The starting design was a 65-residue minibinder that lay against its target, a phage tail assembly protein from Streptomyces, with two helices. No assay was performed: all structures and effects on binding were computed.

Target sequence: MTFSCADAMAEVENDYKSFELETRAGKSVKLKNLLLLPDAGLKSAMTILGSLDGAKGAGDVSELMPKLRDLLVLVADDTAALKREMADWPVGMAMTVVSAWQEATELGEAQPSEG

Starting design: SLTLREEVFLKQYKAMIVLFEAFLKYYLENGDLDDEEYKEIIKQIRKGLKKNKKKADEILKKENQ

Structure prediction before any mutation:
């Protein structure tokens, strides 16, 4: 029996859902599940998330939106397409996408319960 | 004591709370309160946070034991 890395990666990618978005230019961009990132990428993502949490009490969207954009770029499989798409996003659009990304990746639901 | 998945989930959840609170403040200060698009965005984010809060509370309970 030979262990297939390709088959195992396909199973991991199926278990850890990513969020797919189509840009207005027609490009498909995948916002990866954090658990699909290599170690260095995950550490960078956790640093950005900690920086967002550390801003608690400031509550200023102008301070948080650059960090949110950096996070989305970090997890994107096509950073140039995403950057072009995000260039004119109002705050509500950024919030819609990050919320959809978090829900689609369902980190809490990939644990033992299917319910 | 917490698994990597649990640590990542909590970090993401806490960041989303901060982002949502900042967005609400921004919307109240700069948005049109009758704008159905913003109302729907807020509603969907709250729904997701409510679902995630249950899981977050379970993980925090495990951590405290």
């Amino acid at each position: 029996m030979t262990f297939s890395c390709a088959d195992a990666m396909a199973e991991v990618e199926n278990d850890y859902k990513s969020f797919e978005l189509e840009t207005r230019a027609g490009k498909s961009v995948k916002l990866k599940n954090l658990l699909l990132l290599p170690d260095a990428g995950l550490k960078s993502a956790m640093t950005i998330l900690g920086s967002l949490d550390g801003a608690k009490g400031a509550g200023d969207v102008s301070e948080l939106m650059p960090k949110l954009r950096d996070l989305l770029v970090l997890v994107a499989d096509d950073t140039a397409a995403l950057k072009r798409e995000m260039a004119d996003w109002p705050v509500g659009m950024a919030m819609t996408v990050v919320s959809a990304w978090q829900e689609a990746t369902e980190l809490g639901e990939a644990q033992p319960s299917e319910g | 004591s917490l698994t990597l998945r649990e640590e990542v989930f909590l970090k993401q959840y806490k960041a989303m709370i901060v982002l949502f609170e900042a967005f609400l403040k921004y919307y109240l200060e700069n948005g049109d309160l009758d704008d159905e698009e913003y109302k729907e965005i807020i509603k969907q984010i709250r729904k997701g946070l409510k679902k995630n809060k249950k899981k977050a509370d379970e993980i925090l309970k495990k951590e405290n034991q």

The binder's first helix made most of the contacts. Its Leu4 and Val8 rested near target Leu35 and Leu42, its Ala15 and Leu19 against target Leu52, and its Phe23 and Tyr26 against target Val91. The second helix touched target Gly92, Met95 and Ser99 and reached the loop around Glu109. Each mutant was made from the best design so far, called the reference, and compared with it.

## Mutant 1: Y38W

Binder Tyr38, in the second helix, only grazed target Gly92. Y38W was predicted to yield a looser binder. The tryptophan found no steady contact, and binder Arg5 and Lys55 lost their holds on target Leu107 and Gly108. The larger ring apparently had nothing to grip.

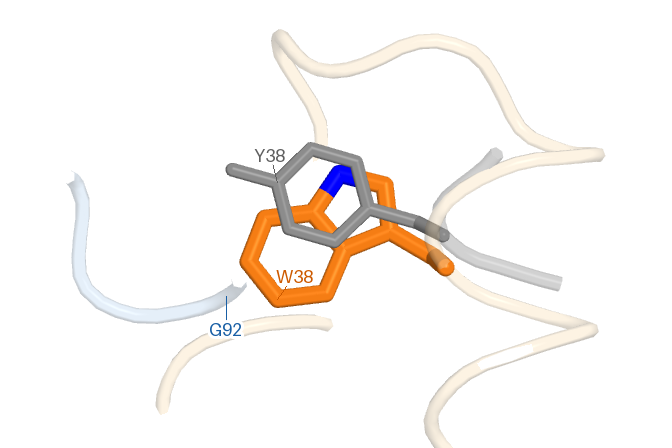
Y38W beside target Gly92, with the old side chain gray, the new one orange and target residues blue. Dashes in these pictures mark polar contacts in a single prediction; the text counts only contacts that most of the models share.

## Mutant 2: F23Y

Binder Phe23 packed against target Val91, Gly92 and Met95. In the model, F23Y left binding about as it was. Tyrosine kept those partners, although binder Leu19 lost target Leu68. The shared ring probably did the work, with the hydroxyl adding little.

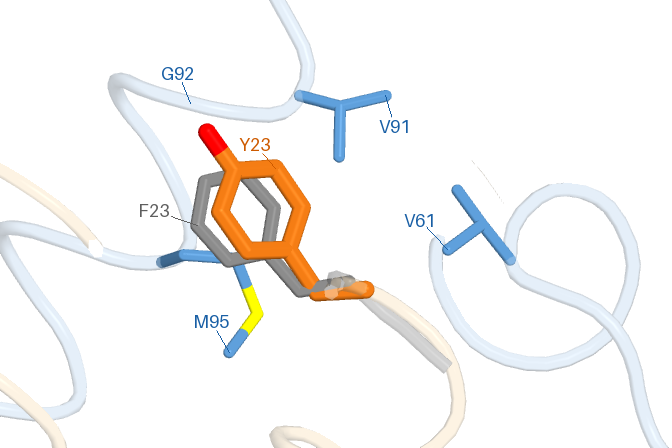
F23Y with target Val61, Val91, Gly92 and Met95.

## Mutant 3: R5K

Binder Arg5 lay against target Leu35 and hydrogen-bonded to the backbone of Leu107. Predicted affinity for R5K stayed about the same. Lysine kept the packing but not the bond, and binder Lys55 left target Gly108, suggesting that neither lost contact was essential.

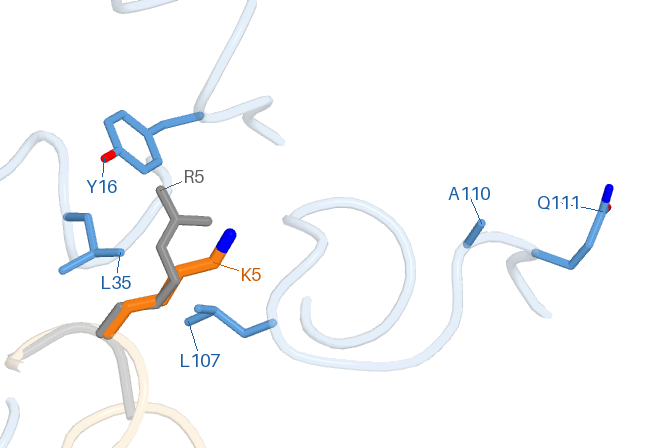
R5K with target Tyr16, Leu35, Leu107, Ala110 and Gln111.

## Mutant 4: K25S

Binder Lys25, late in the first helix, brushed target Gly59. K25S came out as affinity-lowering in the prediction. Serine made no lasting contact, and binder Lys55 lost target Gly108. These small differences explained little; serine's weaker preference for helices may have mattered.

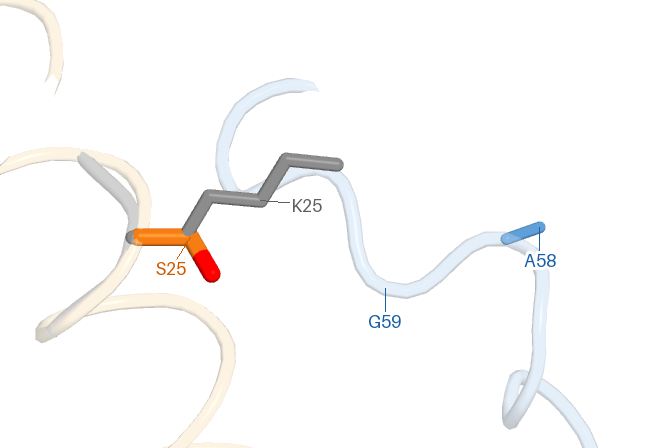
K25S near target Ala58 and Gly59.

## Mutant 5: L4Y/V8L/F23Y

Binder Leu4 touched target Leu35 and Leu42, Val8 touched those plus Leu34, Met46 and Leu107, and Phe23 covered Val91, Gly92 and Met95. Together, the changes gave a much looser predicted binder. Leu8 and Tyr23 kept their positions' contacts, while Tyr4 had none that held. Since F23Y alone was neutral, suspicion fell on the added bulk at positions 4 and 8.

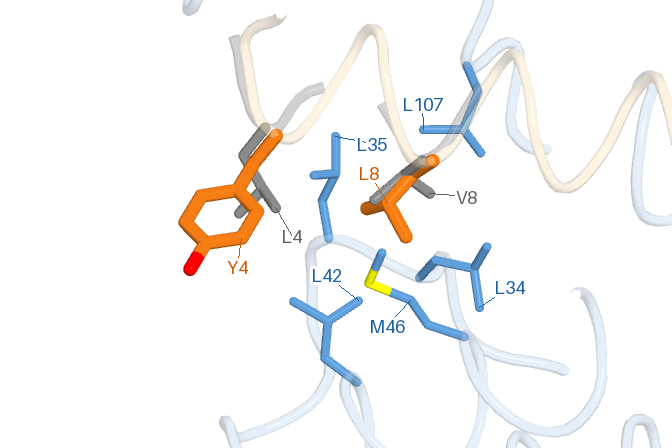
V8L and L4Y with target Leu34, Leu35, Leu42, Met46 and Leu107.

## Mutant 6: L19A

Binder Leu19 sat among target Leu52, Leu64, Leu68 and Met95. L19A weakened modelled binding. Alanine reached only Met95. Binder Met16 and Phe20 also picked up Met95, but contacts with target Asp53, Gln102 and Leu107 were lost. Shortening the side chain probably left a hydrophobic pocket underfilled.

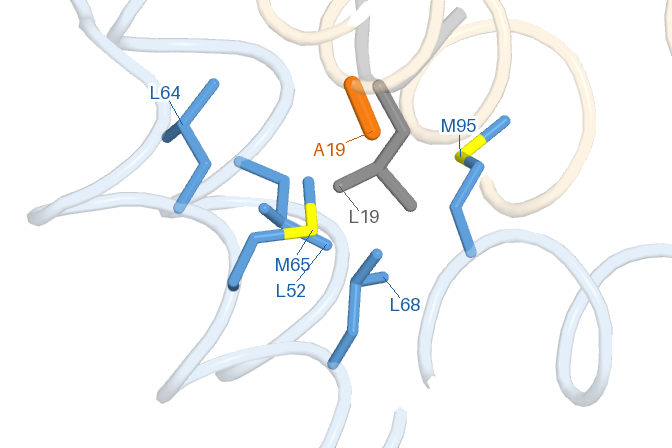
L19A among target Leu52, Leu64, Met65, Leu68 and Met95.

## Mutant 7: R5L/M16T/I41L

Binder Arg5 engaged target Leu35 and Leu107, Met16 lay across Val98, Ser99 and Gln102, and Ile41 met Gly92. Predicted affinity fell steeply, and the binder could not be placed reliably. Threonine, short and less suited to helices, may have been a poor substitute for methionine, but no change was isolated.

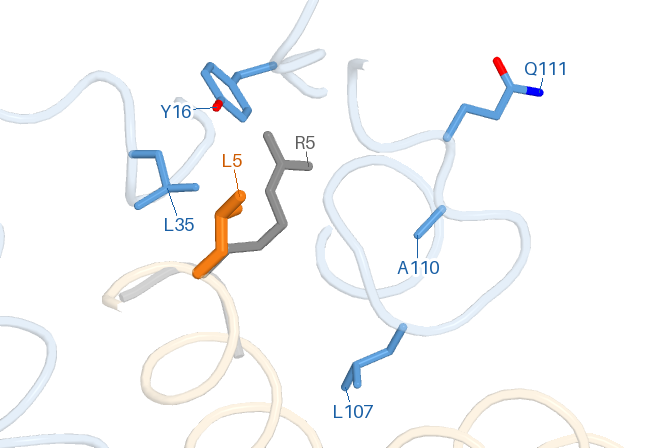
R5L with target Tyr16, Leu35, Leu107, Ala110 and Gln111.

## Mutant 8: R5F/E7W/K14N

Alongside Arg5, with its hold on target Leu35 and Leu107, this mutant replaced binder Glu7 and Lys14, which skimmed target Met46 and Asp53, respectively. It was predicted to be strongly affinity-lowering. Phe5 packed on target Tyr16 and Leu35, Trp7 met Met46, and Asn14 stayed marginal. The new aromatic contacts may not have offset losing the Leu107 hydrogen bond, a positive charge near Asp53, and packing on target Leu49 and Gly108.

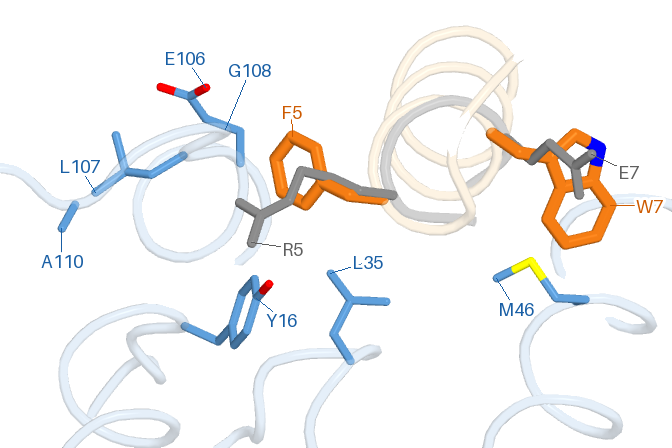
R5F and E7W with nearby target residues, including Tyr16, Leu35, Met46 and Leu107.

## Mutant 9: A22D

Binder Ala22 rested on Gly59 in a target loop. A22D was expected to yield a far looser binder. Aspartate hydrogen-bonded to the Gly59 backbone and packed against that residue and Leu64. The likely cost was a negative charge, partly shielded from water, beside a leucine and near target Asp60.

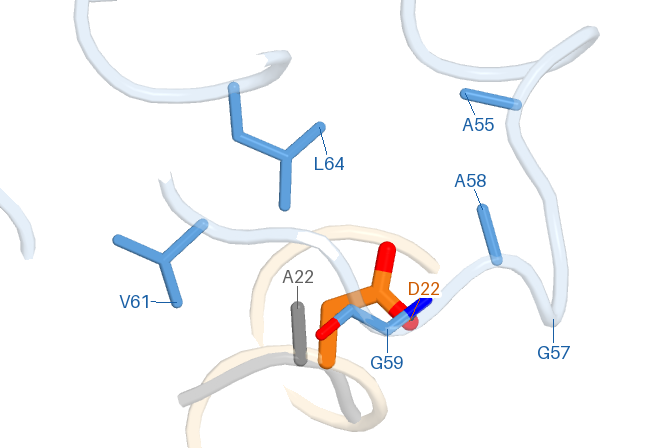
A22D with target Ala55, Gly57, Ala58, Gly59, Val61 and Leu64.

## Mutant 10: K11A

Binder Lys11 lay over target Met46, Leu49 and Gly50. K11A strengthened predicted binding and became the reference. Alanine kept Met46 and Leu49. Binder Gln12 traded packing on target Gln102 for a backbone hydrogen bond and reached Leu107, while binder Lys55 formed a salt bridge with target Glu109. Binder Arg5 lost its Leu107 bond, and Val8 lost Met46. Removing a long, charged side chain from a hydrophobic surface plausibly let the helix settle better.

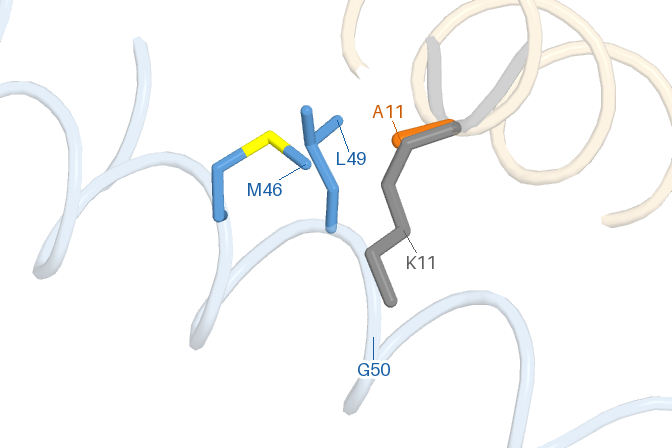
K11A against target Met46, Leu49 and Gly50.

## Mutant 11: Q44L

Binder Gln44, in the second helix, made glancing contact with target Ser99. With Q44L, predicted affinity went down. Leucine packed on Ser99, and binder Ala22 regained target Gly59, so the contacts did not explain the decline. This polar edge may simply have suited glutamine better.

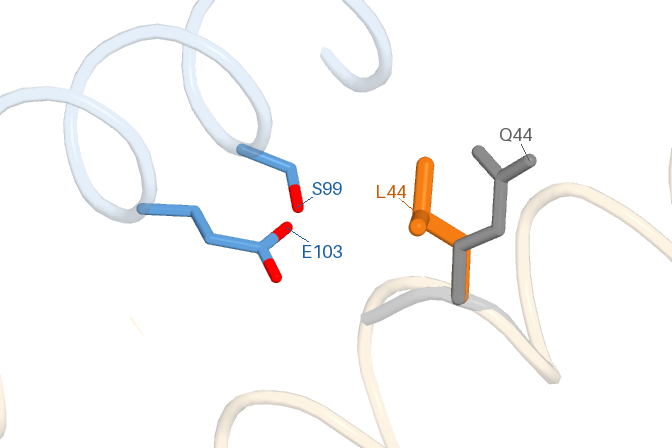
Q44L near target Ser99 and Glu103.

## Mutant 12: Q12V/V18E/Y26I

Binder Gln12 touched target Leu34, Leu49 and Leu107 and hydrogen-bonded to Gln102; Val18 met Asp53 and Lys56; Tyr26 met Val61 and Val91. The model classed this mutant as sharply affinity-lowering. Val12 touched only Leu49 and Gln102, Ile26 lost Val91, and the Lys55 salt bridge disappeared. Glu18 bonded to the target's Gly57 backbone but lay against Leu52 and Asp53. Lost packing and repulsion between acids could both have contributed.

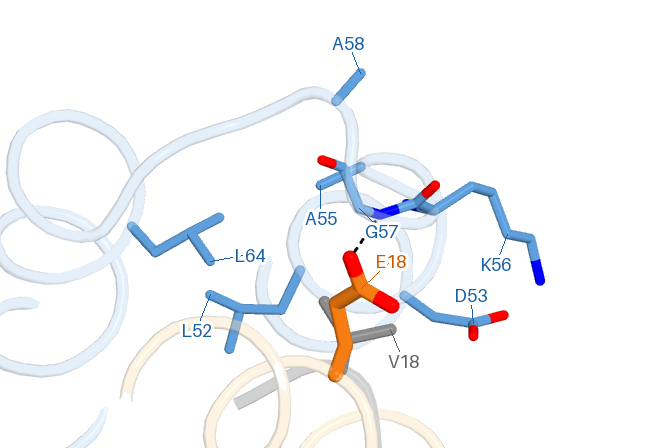
V18E with nearby target residues, including Leu52, Asp53, Lys56 and Gly57.

## Mutant 13: E7A

Binder Glu7 lay at the fringe of target Met46. E7A yielded a looser binder in the prediction. Alanine was just as peripheral, and binder Gln12 lost its hydrogen bond to target Gln102. Nothing at position 7 itself accounted for the result.

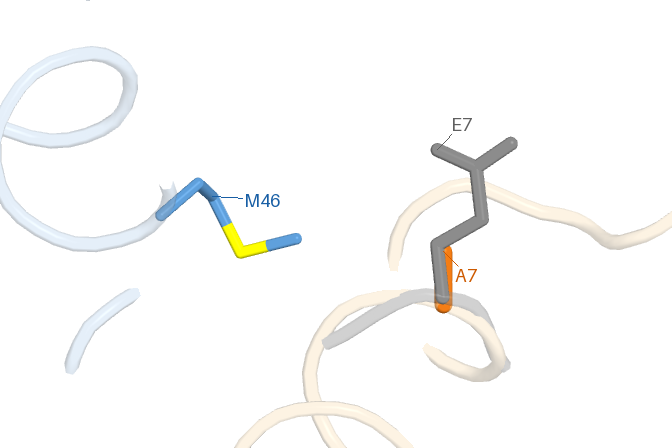
E7A beside target Met46.

## Mutant 14: L4M

Binder Leu4 packed against target Leu35 and Leu42. L4M left computed binding essentially unchanged. Methionine retained only Leu42, suggesting that a flexible hydrophobic side chain of similar size was enough here.

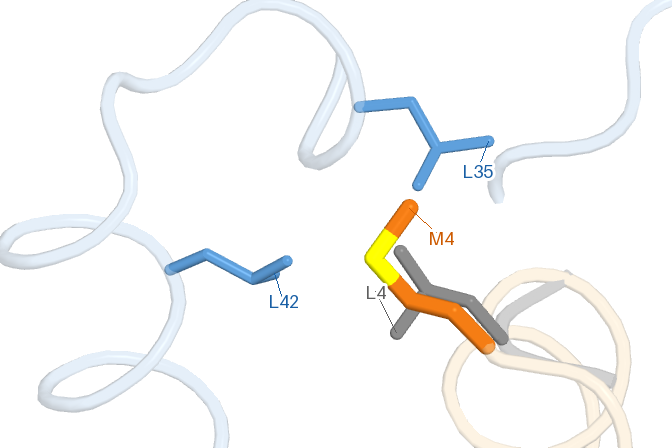
L4M with target Leu35 and Leu42.

## Mutant 15: E7L/A11L/N52Q

Binder Glu7 grazed target Met46, Ala11 sat on Met46 and Leu49, and Asn52 touched Leu107. Predicted affinity for the combination dropped substantially. Both leucines packed on Met46, and Leu11 also on Leu49, but Gln52 only brushed target Gln102 and Glu103. Binder Gln12 shifted toward target Trp101, losing Leu107 and its hydrogen bond, and binder Lys51 lost a salt bridge to Glu103. Renewed bulk at position 11 was one plausible cause.

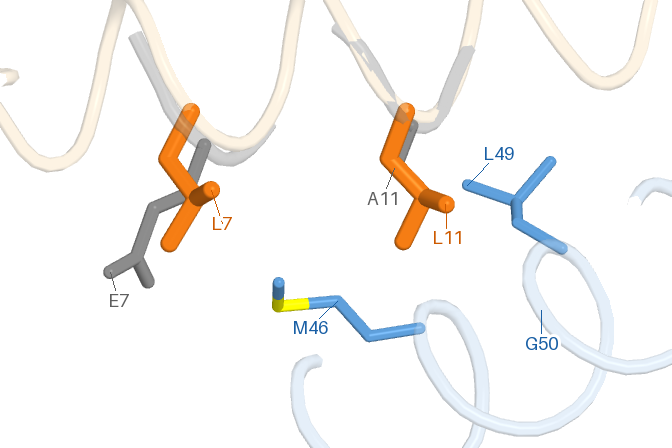
A11L and E7L with target Met46, Leu49 and Gly50.

## Mutant 16: Q12L/Y13H/K14R

Binder Gln12 contacted target Leu34, Leu49, Gln102 and Leu107, Tyr13 skimmed Leu107, and Lys14 lay against Asp53. This mutant was predicted to be affinity-enhancing and became the reference, retaining K11A. Leu12 packed on Leu49, Trp101 and Gln102, Arg14 formed a salt bridge with Asp53, and His13 only brushed Gln102. Binder Arg5 recovered its Leu107 bond, and Phe9 met target Gly108. Hydrophobic packing and charge pairing were both plausible gains, though their shares could not be separated.

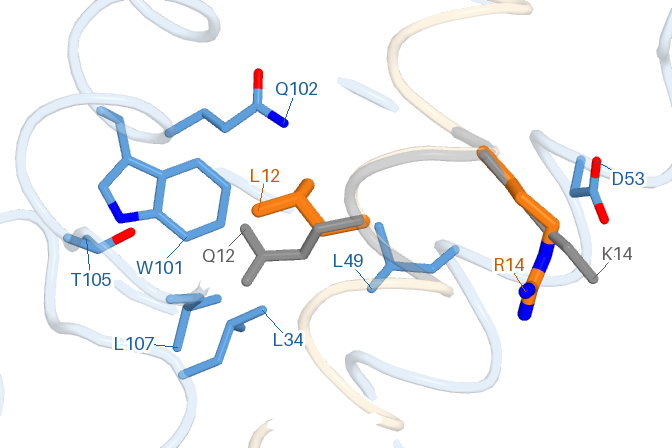
Q12L and K14R with nearby target residues, including Leu49, Asp53, Trp101 and Gln102.

## Mutant 17: A22Q

Binder Ala22 now lay loosely against target Gly59, Asp60, Val61 and Leu64. A22Q yielded a predicted binder on a par with the reference, which was kept. Glutamine hydrogen-bonded to the Gly59 backbone and packed on Gly59, Asp60 and Leu64. Aspartate had made a similar bond in an earlier background, so its charge looked a likelier problem than its size.

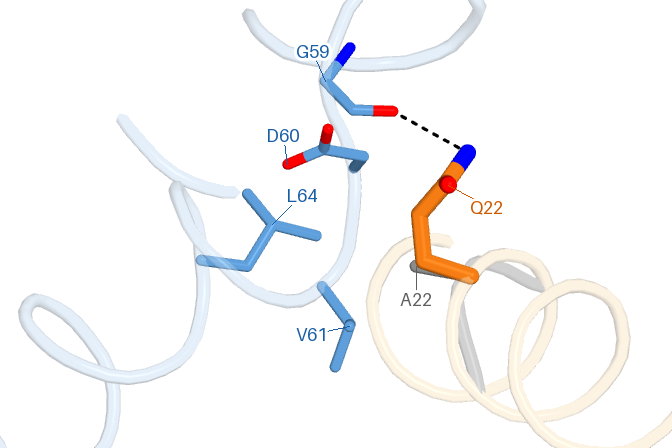
A22Q with target Gly59, Asp60, Val61 and Leu64.

## Mutant 18: R5K/A15K/A22I

Binder Arg5 touched target Leu35, Glu109 and Ala110 and bonded to the Leu107 and Glu109 backbones. Ala15 faced target Leu49 and Leu52, and Ala22 skirted the Gly59 loop. The changes greatly weakened predicted binding, leaving no trustworthy arrangement of the complex. R5K had been tolerated earlier, so forcing Lys15 against two leucines seemed a likelier cause, although Ile22 could not be excluded.

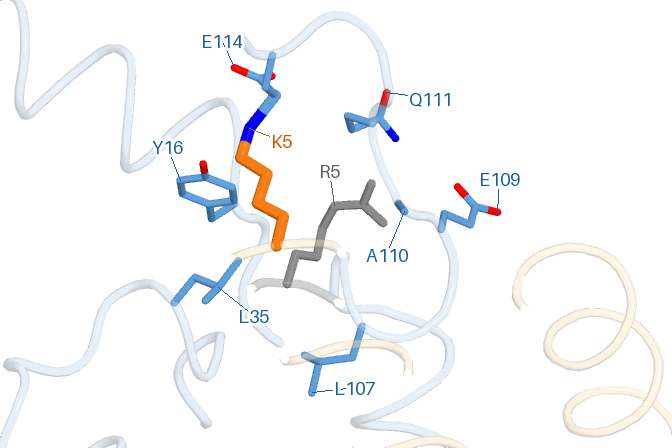
R5K with nearby target residues, including Leu35, Leu107, Glu109 and Ala110.

## Mutant 19: L4R/L19Q/F23L

Binder Leu4 covered target Leu35 and Leu42, Leu19 filled the pocket between Leu52, Leu64, Leu68 and Met95, and Phe23 lay on Val91, Gly92 and Met95. Predicted affinity plunged, and the model found no convincing placement. Making two hydrophobic contacts polar while removing an aromatic ring probably stripped away too much packing.

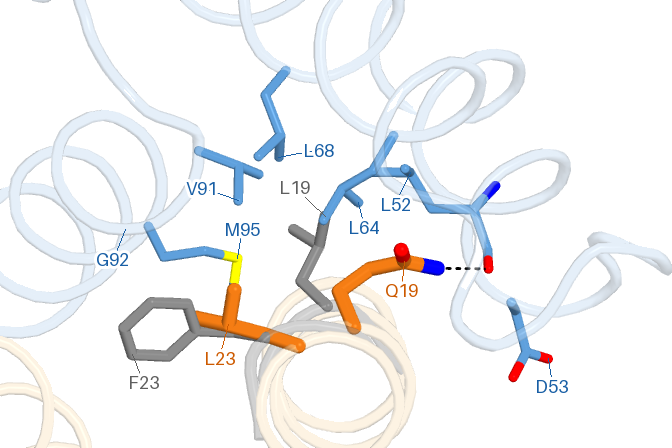
L19Q and F23L with nearby target residues, including Leu52, Leu64, Val91 and Met95.

## What the target wanted

The best design overall was mutant 16, carrying K11A/Q12L/Y13H/K14R. It was predicted to bind far better than the starting design, with a confidently modelled interface.

Final design: SLTLREEVFLALHRAMIVLFEAFLKYYLENGDLDDEEYKEIIKQIRKGLKKNKKKADEILKKENQ

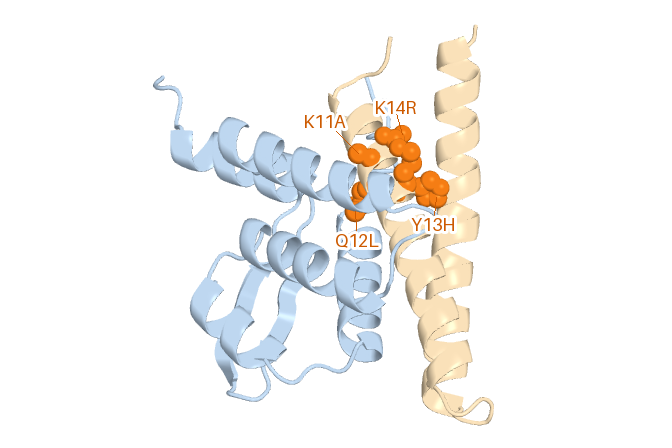
The final complex, with the target pale blue, the binder pale orange and the side chains that differ from the start as orange spheres.

The predictions favored a hydrophobic stripe along the binder's first helix, sized to the surface beneath it. Leucine or methionine served at position 4, with Val8 beside it on target Leu34 and Leu35. Small alanines at 11 and 15 lay against target Leu49, and Leu12 reached Trp101. Met16 spanned target Val98 to Gln102, Leu19 filled the pocket by Leu52 and Leu68, and phenylalanine or tyrosine at 23 covered Val91 and Met95. Support was most direct at positions 4, 11, 19 and 23, which were changed singly.

Around that stripe, the favored design paired positive binder residues with target acids: Arg14 with Asp53, Lys51 with Glu103 and Lys55 with Glu109. Position 5 accepted arginine or lysine, and position 22 alanine or glutamine.

The predictions argued against aspartate at 22, lysine at 11 and shortening Leu19, and, less directly, against polar or charged side chains elsewhere in the stripe. They also favored leaving binder Glu7, Lys25, Tyr38 and Gln44 alone: each hardly touched the target, yet the single change tried at each lowered predicted affinity.